Target, the 10 kDa chaperonin: MNFQPLNNLVLIDVEQKTEDKTKGGIIMTNVAKPDEGIAVAVGLGLKTPKGTRIPMTVKQGDKVKFTYHSVREIKVDNKTYYLTPETEIQGIIE

Starting antibody Fv: VH: QVQLQQSGAELVKPGASVKISCKASGYTFTSYFMNWVKQRPGKGLEWIGQILAGIGFTNYNGKFKGKATLTADKSSSTAYMQFSSLTSEDSAVYFCARSDRSLQNALAYWGQGTTLTVSS VL: DIQMTQTTSSLSASLGDRVSISCRASQDIEGYLNWYQQKPDGTVKLLIHYADELASGVPSRFSGSGFGTDYSLTITNLEQEDIATYFCQQNASLLMTFGAGTKLEIK

A model of the two together, with the target as the first chain:
Amino acid sequence: MNFQPLNNLVLIDVEQKTEDKTKGGIIMTNVAKPDEGIAVAVGLGLKTPKGTRIPMTVKQGDKVKFTYHSVREIKVDNKTYYLTPETEIQGIIE
Amino acid sequence: QVQLQQSGAELVKPGASVKISCKASGYTFTSYFMNWVKQRPGKGLEWIGQILAGIGFTNYNGKFKGKATLTADKSSSTAYMQFSSLTSEDSAVYFCARSDRSLQNALAYWGQGTTLTVSS
Amino acid sequence: DIQMTQTTSSLSASLGDRVSISCRASQDIEGYLNWYQQKPDGTVKLLIHYADELASGVPSRFSGSGFGTDYSLTITNLEQEDIATYFCQQNASLLMTFGAGTKLEIK
Repeated sequence: MNFQPLNNLVLIDVEQKTEDKTKGGIIMTNVAKPDEGIAVAVGLGLKTPKGTRIPMTVKQGDKVKFTYHSVREIKVDNKTYYLTPETEIQGIIE
Repeated sequence: QVQLQQSGAELVKPGASVKISCKASGYTFTSYFMNWVKQRPGKGLEWIGQILAGIGFTNYNGKFKGKATLTADKSSSTAYMQFSSLTSEDSAVYFCARSDRSLQNALAYWGQGTTLTVSS
Repeated sequence: DIQMTQTTSSLSASLGDRVSISCRASQDIEGYLNWYQQKPDGTVKLLIHYADELASGVPSRFSGSGFGTDYSLTITNLEQEDIATYFCQQNASLLMTFGAGTKLEIK
């Protein structure tokens, strides 16, 4: 997979959602929303109006806790990831 | 101390498959990306790809996608690179190298290299 | 893809000399440039990360400089143990790429 986040965006890998089946084979999603994952790629940071970079705190490989409602699901090579600005990341889990 | 110990030299025939190992010690294997790098004689270094052992996330140089397969065994702290359909152009020394987050993901620790010779 | 160019493939110098090795990126890599040393026995180690930060245990006679697209590695007071091939590498993108290397020899 080749995806380079821009600015302060962080690409997060989480365990994929489990689909629940009901009677008649209708698929309903399990509604537990993820709020933890691994930062598998990070941007270089936002540029200031003067053109300098604000360094990223989150680094590739960090386990992070994030705000779900601000993330975007994206699919790369048939695998779902989340993309969010670093500002929506609550912390790095040691 | 971080150490990366690679498997020994391989001599194989064209069309075969081979699996090269990299055993890690001295750090939490599952928390870091392991990278693989190719060096042919008289050529520079080529990055092949990386794997995050804890979750199996892989990222490949497109040149090696479909040629190399990266895996990891968490229980033995060992990363693997498997090649398929070998040709003479795959003859090279292959290194594993661990990224270091505190060094802006530079390749801070390198294995000793594994020589692969593909000979008809 | 970001291409890394080391135009000098081989460099000859004397003990005690000051040498510089150039590396050019095909686009602005914002200082995400590393230098590696490969000894004649094939072993590789990181010398410099983020353009100018010395890796642990690297002698202070090594230094890096540059920004944007143009970078250099400088070795002062050249010693016998500095005989090696030197590679630059960018990691401004997930697709890491290396220069072709500059072989340093003692004449």

The site spanned strands and loops of the target. The heavy chain covered a hydrophobic patch around target I38, V40 and Y81 with F33, L52, I55 and F57, while its Q50 and N105 hydrogen-bonded to target Q60. Light Y32 lay against target L44, and light L94 met target Q4 and A41. Salt bridges joined heavy K65, heavy R101 and light E30 to target D77, D62 and R53, respectively.

None of these antibodies was made or assayed; all structures and binding effects are predictions. Numbering runs sequentially along each chain, and each design was compared with the parent sequence, the best one up to that point.

## Design 1

Heavy F33->L / light S93->G was predicted to impair binding. The heavy F33 ring had rested on target V40 and Q60, whereas light S93 only grazed target Q4. The edited antibody could not be placed reliably. Losing the ring seemed the likelier cause, but the edits were not separated.

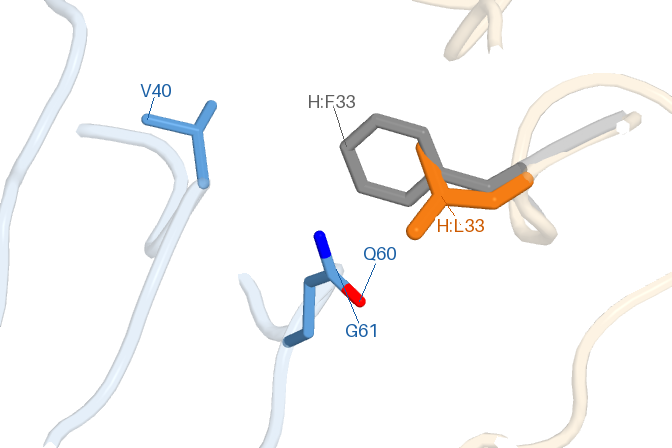
Heavy F33->L, overlaid on the parent pose, with the old side chain gray, the new one orange, and target V40, Q60 and G61 blue. These views use one predicted model apiece and draw its polar contacts as dashes; the description keeps to bonds found in a majority of the models.

## Design 2

Heavy N59->S, in CDR-H2, impaired predicted binding. The asparagine had only brushed target M1 and N2, and the shorter serine gave no dependable pose. Such faint contacts did not explain the loss.

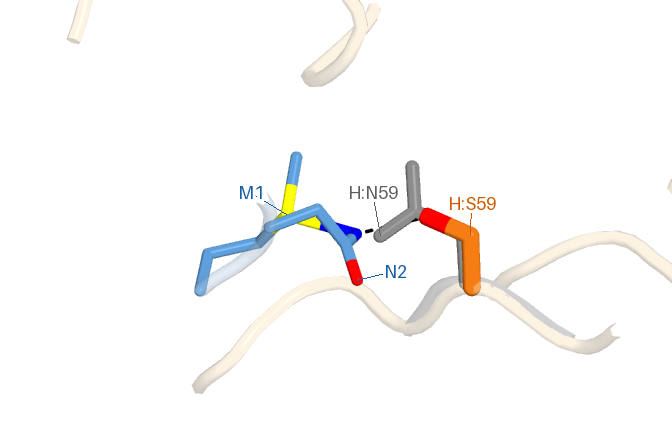
Heavy N59->S beside target M1 and N2.

## Design 3

With heavy S31->T / heavy N59->I, binding was predicted to suffer. Both edits put beta-branched side chains at the fringe of the interface, position 31 near target G61 and position 59 near target M1 and N2. No trustworthy pose emerged, so the cause remained unclear.

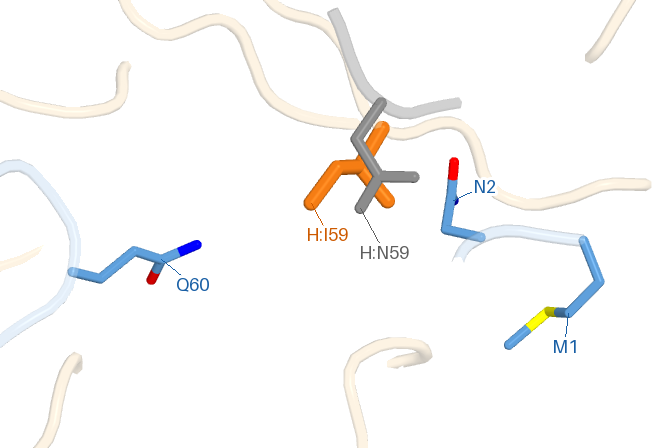
Heavy N59->I with target M1, N2 and Q60.

## Design 4

Heavy F33->S was predicted to impair binding, and the pose was uncertain. A small polar serine in CDR-H1 probably could not replace the broad surface that phenylalanine had laid over target V40 and Q60.

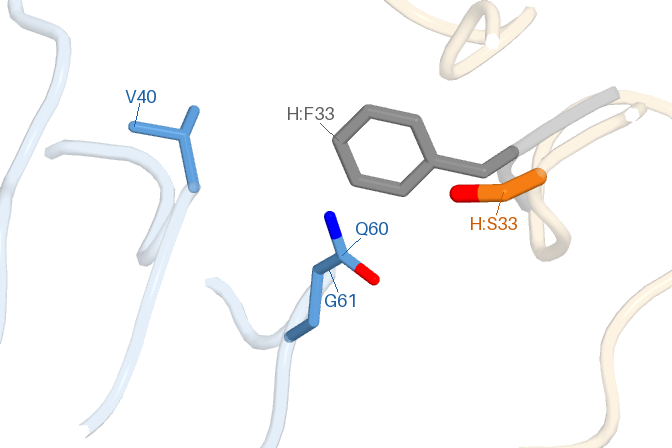
Heavy F33->S near target V40, Q60 and G61.

## Design 5

Heavy S99->Q improved predicted binding and entered the parent sequence. This CDR-H3 serine had made no lasting contact, but the longer glutamine reached target Q60 and hydrogen-bonded to it. Amides both donate and accept hydrogen bonds, so glutamines pair well. The new bond apparently outweighed the accompanying loss of the one from heavy N105 to target Q60.

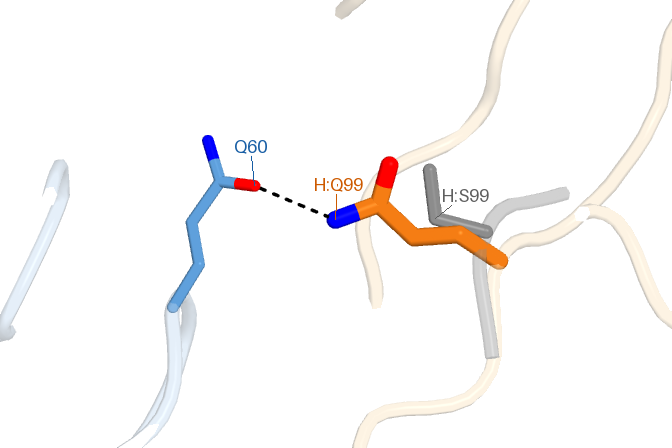
Heavy S99->Q with target Q60.

## Design 6

Heavy N105->D was predicted to impair binding severely. By then the asparagine touched target Q60 only lightly, yet aspartate left the complex without a reliable pose. Exchanging a hydrogen-bond donor for a negative charge, costly to strip of water, may have been the problem.

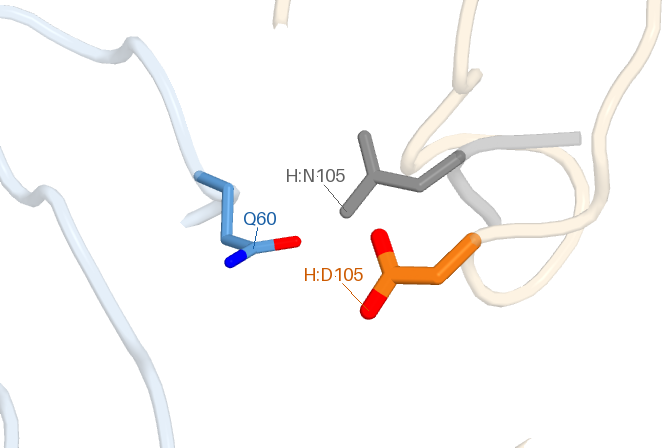
Heavy N105->D with target Q60.

## Design 7

Predicted binding improved with heavy L52->I / heavy A108->T, and both edits were kept. Isoleucine retained leucine's glancing contact with target I38 and also brushed target G61. Position 108, in CDR-H3, had no persistent contact before or after. Heavy N105 regained its hydrogen bond to target Q60, suggesting a small adjustment of the loops that could not be assigned to either edit.

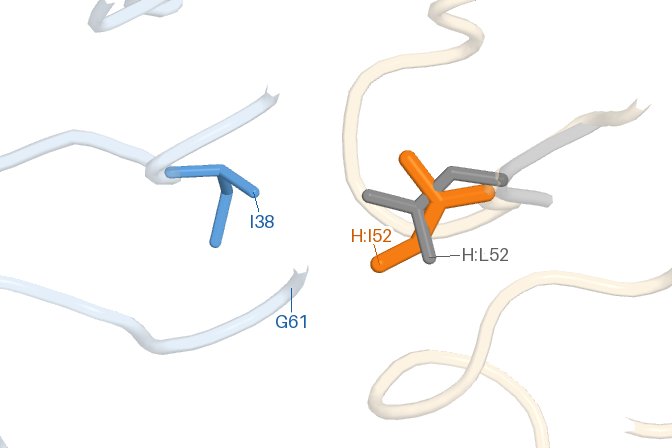
Heavy L52->I near target I38 and G61.

## Design 8

Heavy I55->N was expected to impair binding. Isoleucine in CDR-H2 had packed against the target strand residues D13 and I38; asparagine instead hydrogen-bonded to D13. That bond probably did not repay the lost nonpolar packing.

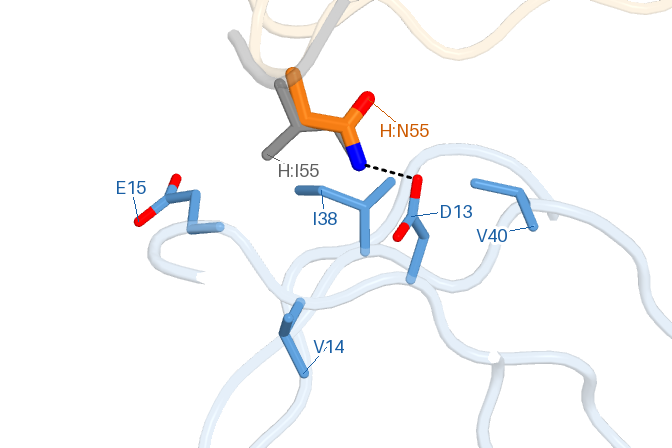
Heavy I55->N among target D13, E15, I38 and V40.

## Design 9

Heavy N59->S, now on the updated parent sequence, again impaired predicted binding. Serine formed a hydrogen bond to the backbone of target M1, which asparagine had merely skimmed. The contacts offered no reason for the decline.

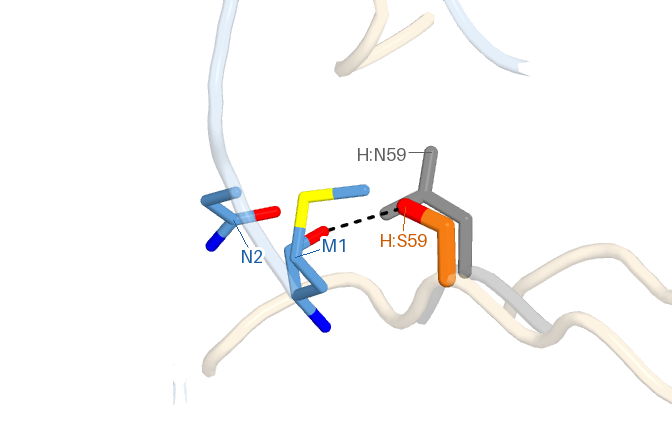
Heavy N59->S beside target M1 and N2.

## Design 10

Light Y32->F left predicted binding essentially unchanged and was not retained. Either ring in CDR-L1 rested on target L44, suggesting that the tyrosine hydroxyl contributed little.

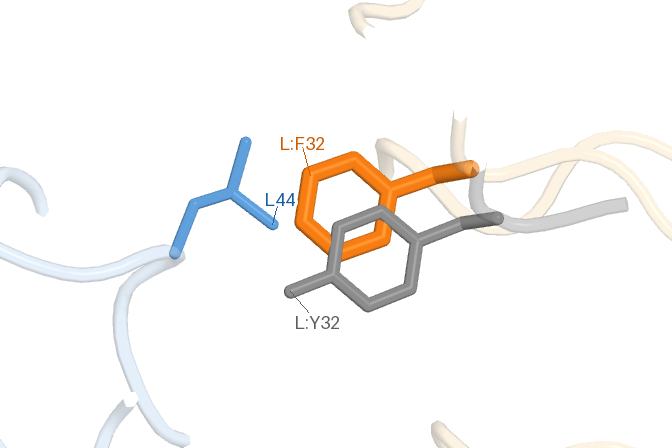
Light Y32->F with target L44.

## Design 11

Heavy G54->R / heavy R101->S was predicted to improve binding, and the pair was carried forward. Where glycine had made no stable contact, arginine lay against target I38, presumably through its long aliphatic stem. Serine at 101 stayed against target K59 but gave up the old arginine's packing on target G61 and salt bridge to target D62. Heavy I52 also settled onto target G61. The gain could have come from added packing or from removing a positive charge near target K59; neither edit was tried alone.

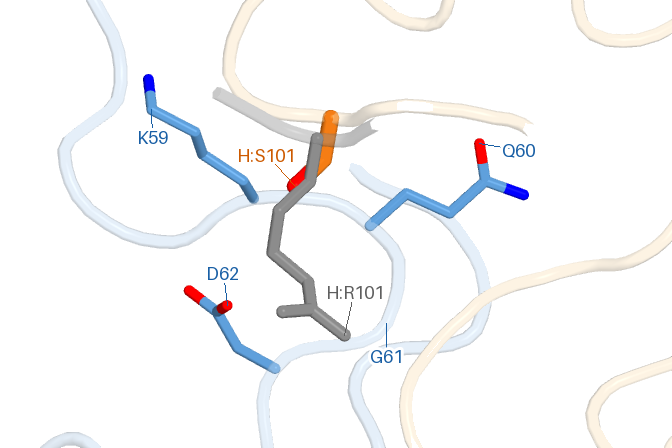
Heavy R101->S along target K59, Q60, G61 and D62.

## Design 12

Light E30->D sharply impaired predicted binding. In the parent sequence, this CDR-L1 glutamate formed salt bridges with target K47 and R53. Aspartate held only R53, so the same charge on a side chain one methylene shorter seemed unable to span the basic pair.

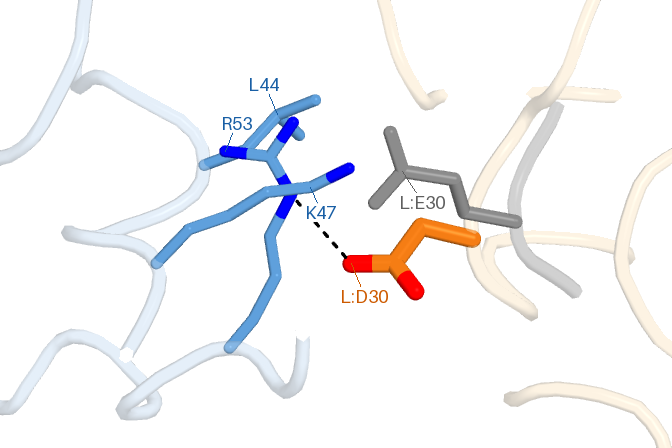
Light E30->D with target L44, K47 and R53.

## Design 13

Heavy I55->V made no appreciable difference to predicted binding, and isoleucine stayed. Both side chains packed against target D13, E15 and I38. Set beside the asparagine result, this suggested that nonpolar character mattered more here than exact size.

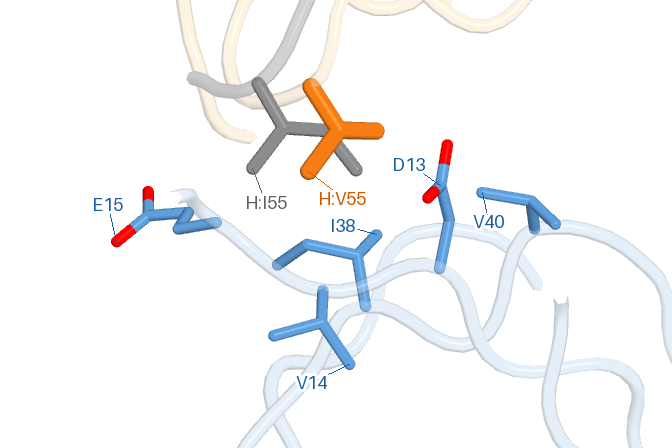
Heavy I55->V among target D13, E15, I38 and V40.

## Design 14

For heavy F33->A / heavy N105->T, the prediction was greatly impaired binding. Phenylalanine had covered target Q60 and G61, but alanine scarcely reached Q60, and threonine lost asparagine's hydrogen bond to it. Heavy I52 picked up target V40 and Q60, while heavy F57 came away from target D13. Both edits probably loosened the hold on target Q60, in unknown proportions.

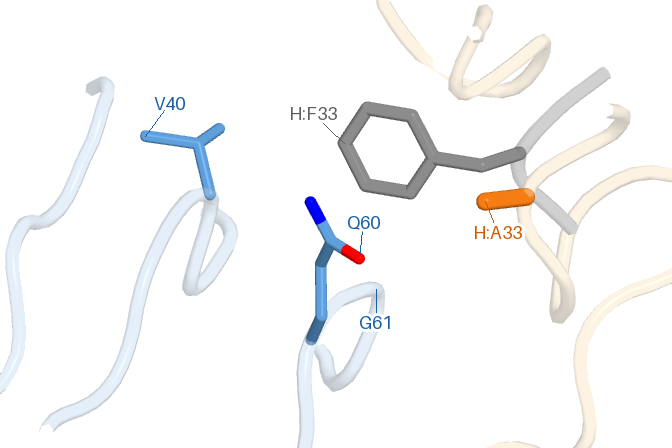
Heavy F33->A near target V40, Q60 and G61.

## Design 15

Light N91->V was predicted to improve binding and joined the parent sequence. Neither residue at this CDR-L3 position engaged the target consistently, but heavy S101 gained a hydrogen bond to the backbone of target Q60. The effect was presumably indirect, perhaps through valine altering how CDR-H3 sat.

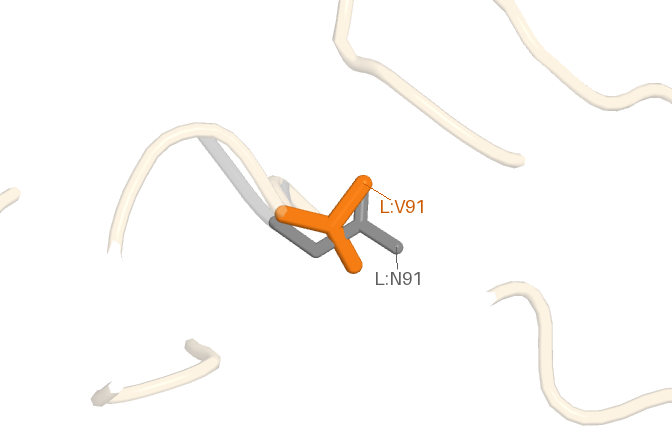
Light N91->V, with no target residue near enough to draw.

## Design 16

Light E30->D / light A92->S impaired predicted binding. Aspartate again kept the salt bridge to target R53 and lost the one to target K47. Serine packed against target L44, where alanine had made only fleeting contact with target Q4 and L44. Given design 12, the shortened acid was the likely cause.

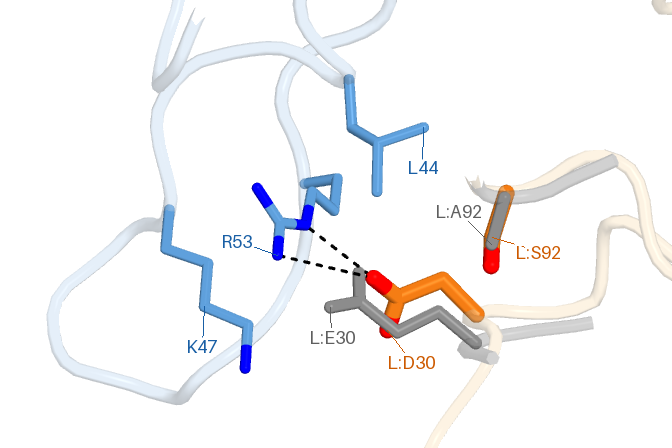
Light E30->D / light A92->S with target L44, K47 and R53.

## Resulting sequence

The best sequence overall came from design 15: VH: QVQLQQSGAELVKPGASVKISCKASGYTFTSYFMNWVKQRPGKGLEWIGQIIARIGFTNYNGKFKGKATLTADKSSSTAYMQFSSLTSEDSAVYFCARQDSSLQNALTYWGQGTTLTVSS VL: DIQMTQTTSSLSASLGDRVSISCRASQDIEGYLNWYQQKPDGTVKLLIHYADELASGVPSRFSGSGFGTDYSLTITNLEQEDIATYFCQQVASLLMTFGAGTKLEIK

It carried heavy L52->I / G54->R / S99->Q / R101->S / A108->T and light N91->V. It was predicted to bind far better than the starting antibody, with moderate confidence in the modelled interface.

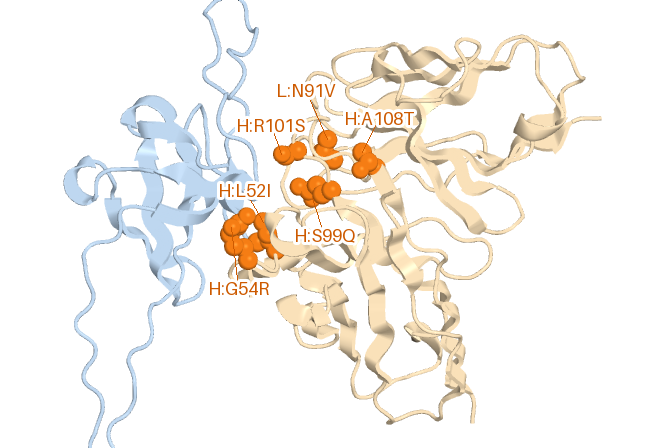
The whole final complex, with the target pale blue, the antibody pale orange, and side chains that differ from the start as orange spheres.

The predictions favored a binder built around target Q60, with neutral amides at heavy 50, 99 and 105 hydrogen-bonding to it, serine at heavy 101 meeting its backbone, and phenylalanine at heavy 33 covering it. Beside this they favored nonpolar packing: isoleucine or valine at heavy 55 on target I38, accompanied by heavy I52 and R54, each introduced only in a paired edit. Heavy F57, heavy K65 and light L94 also carried contacts but, like heavy Q50, were never varied.

On the light chain, the predictions favored glutamate at 30, long enough to reach target K47 and R53, either tyrosine or phenylalanine at 32 against target L44, and valine at 91 behind the interface. The changes to avoid were shrinking heavy F33, making heavy 105 acidic, shortening light E30 and putting serine at heavy 59, as well as trading hydrophobic packing at heavy 55 for a hydrogen bond.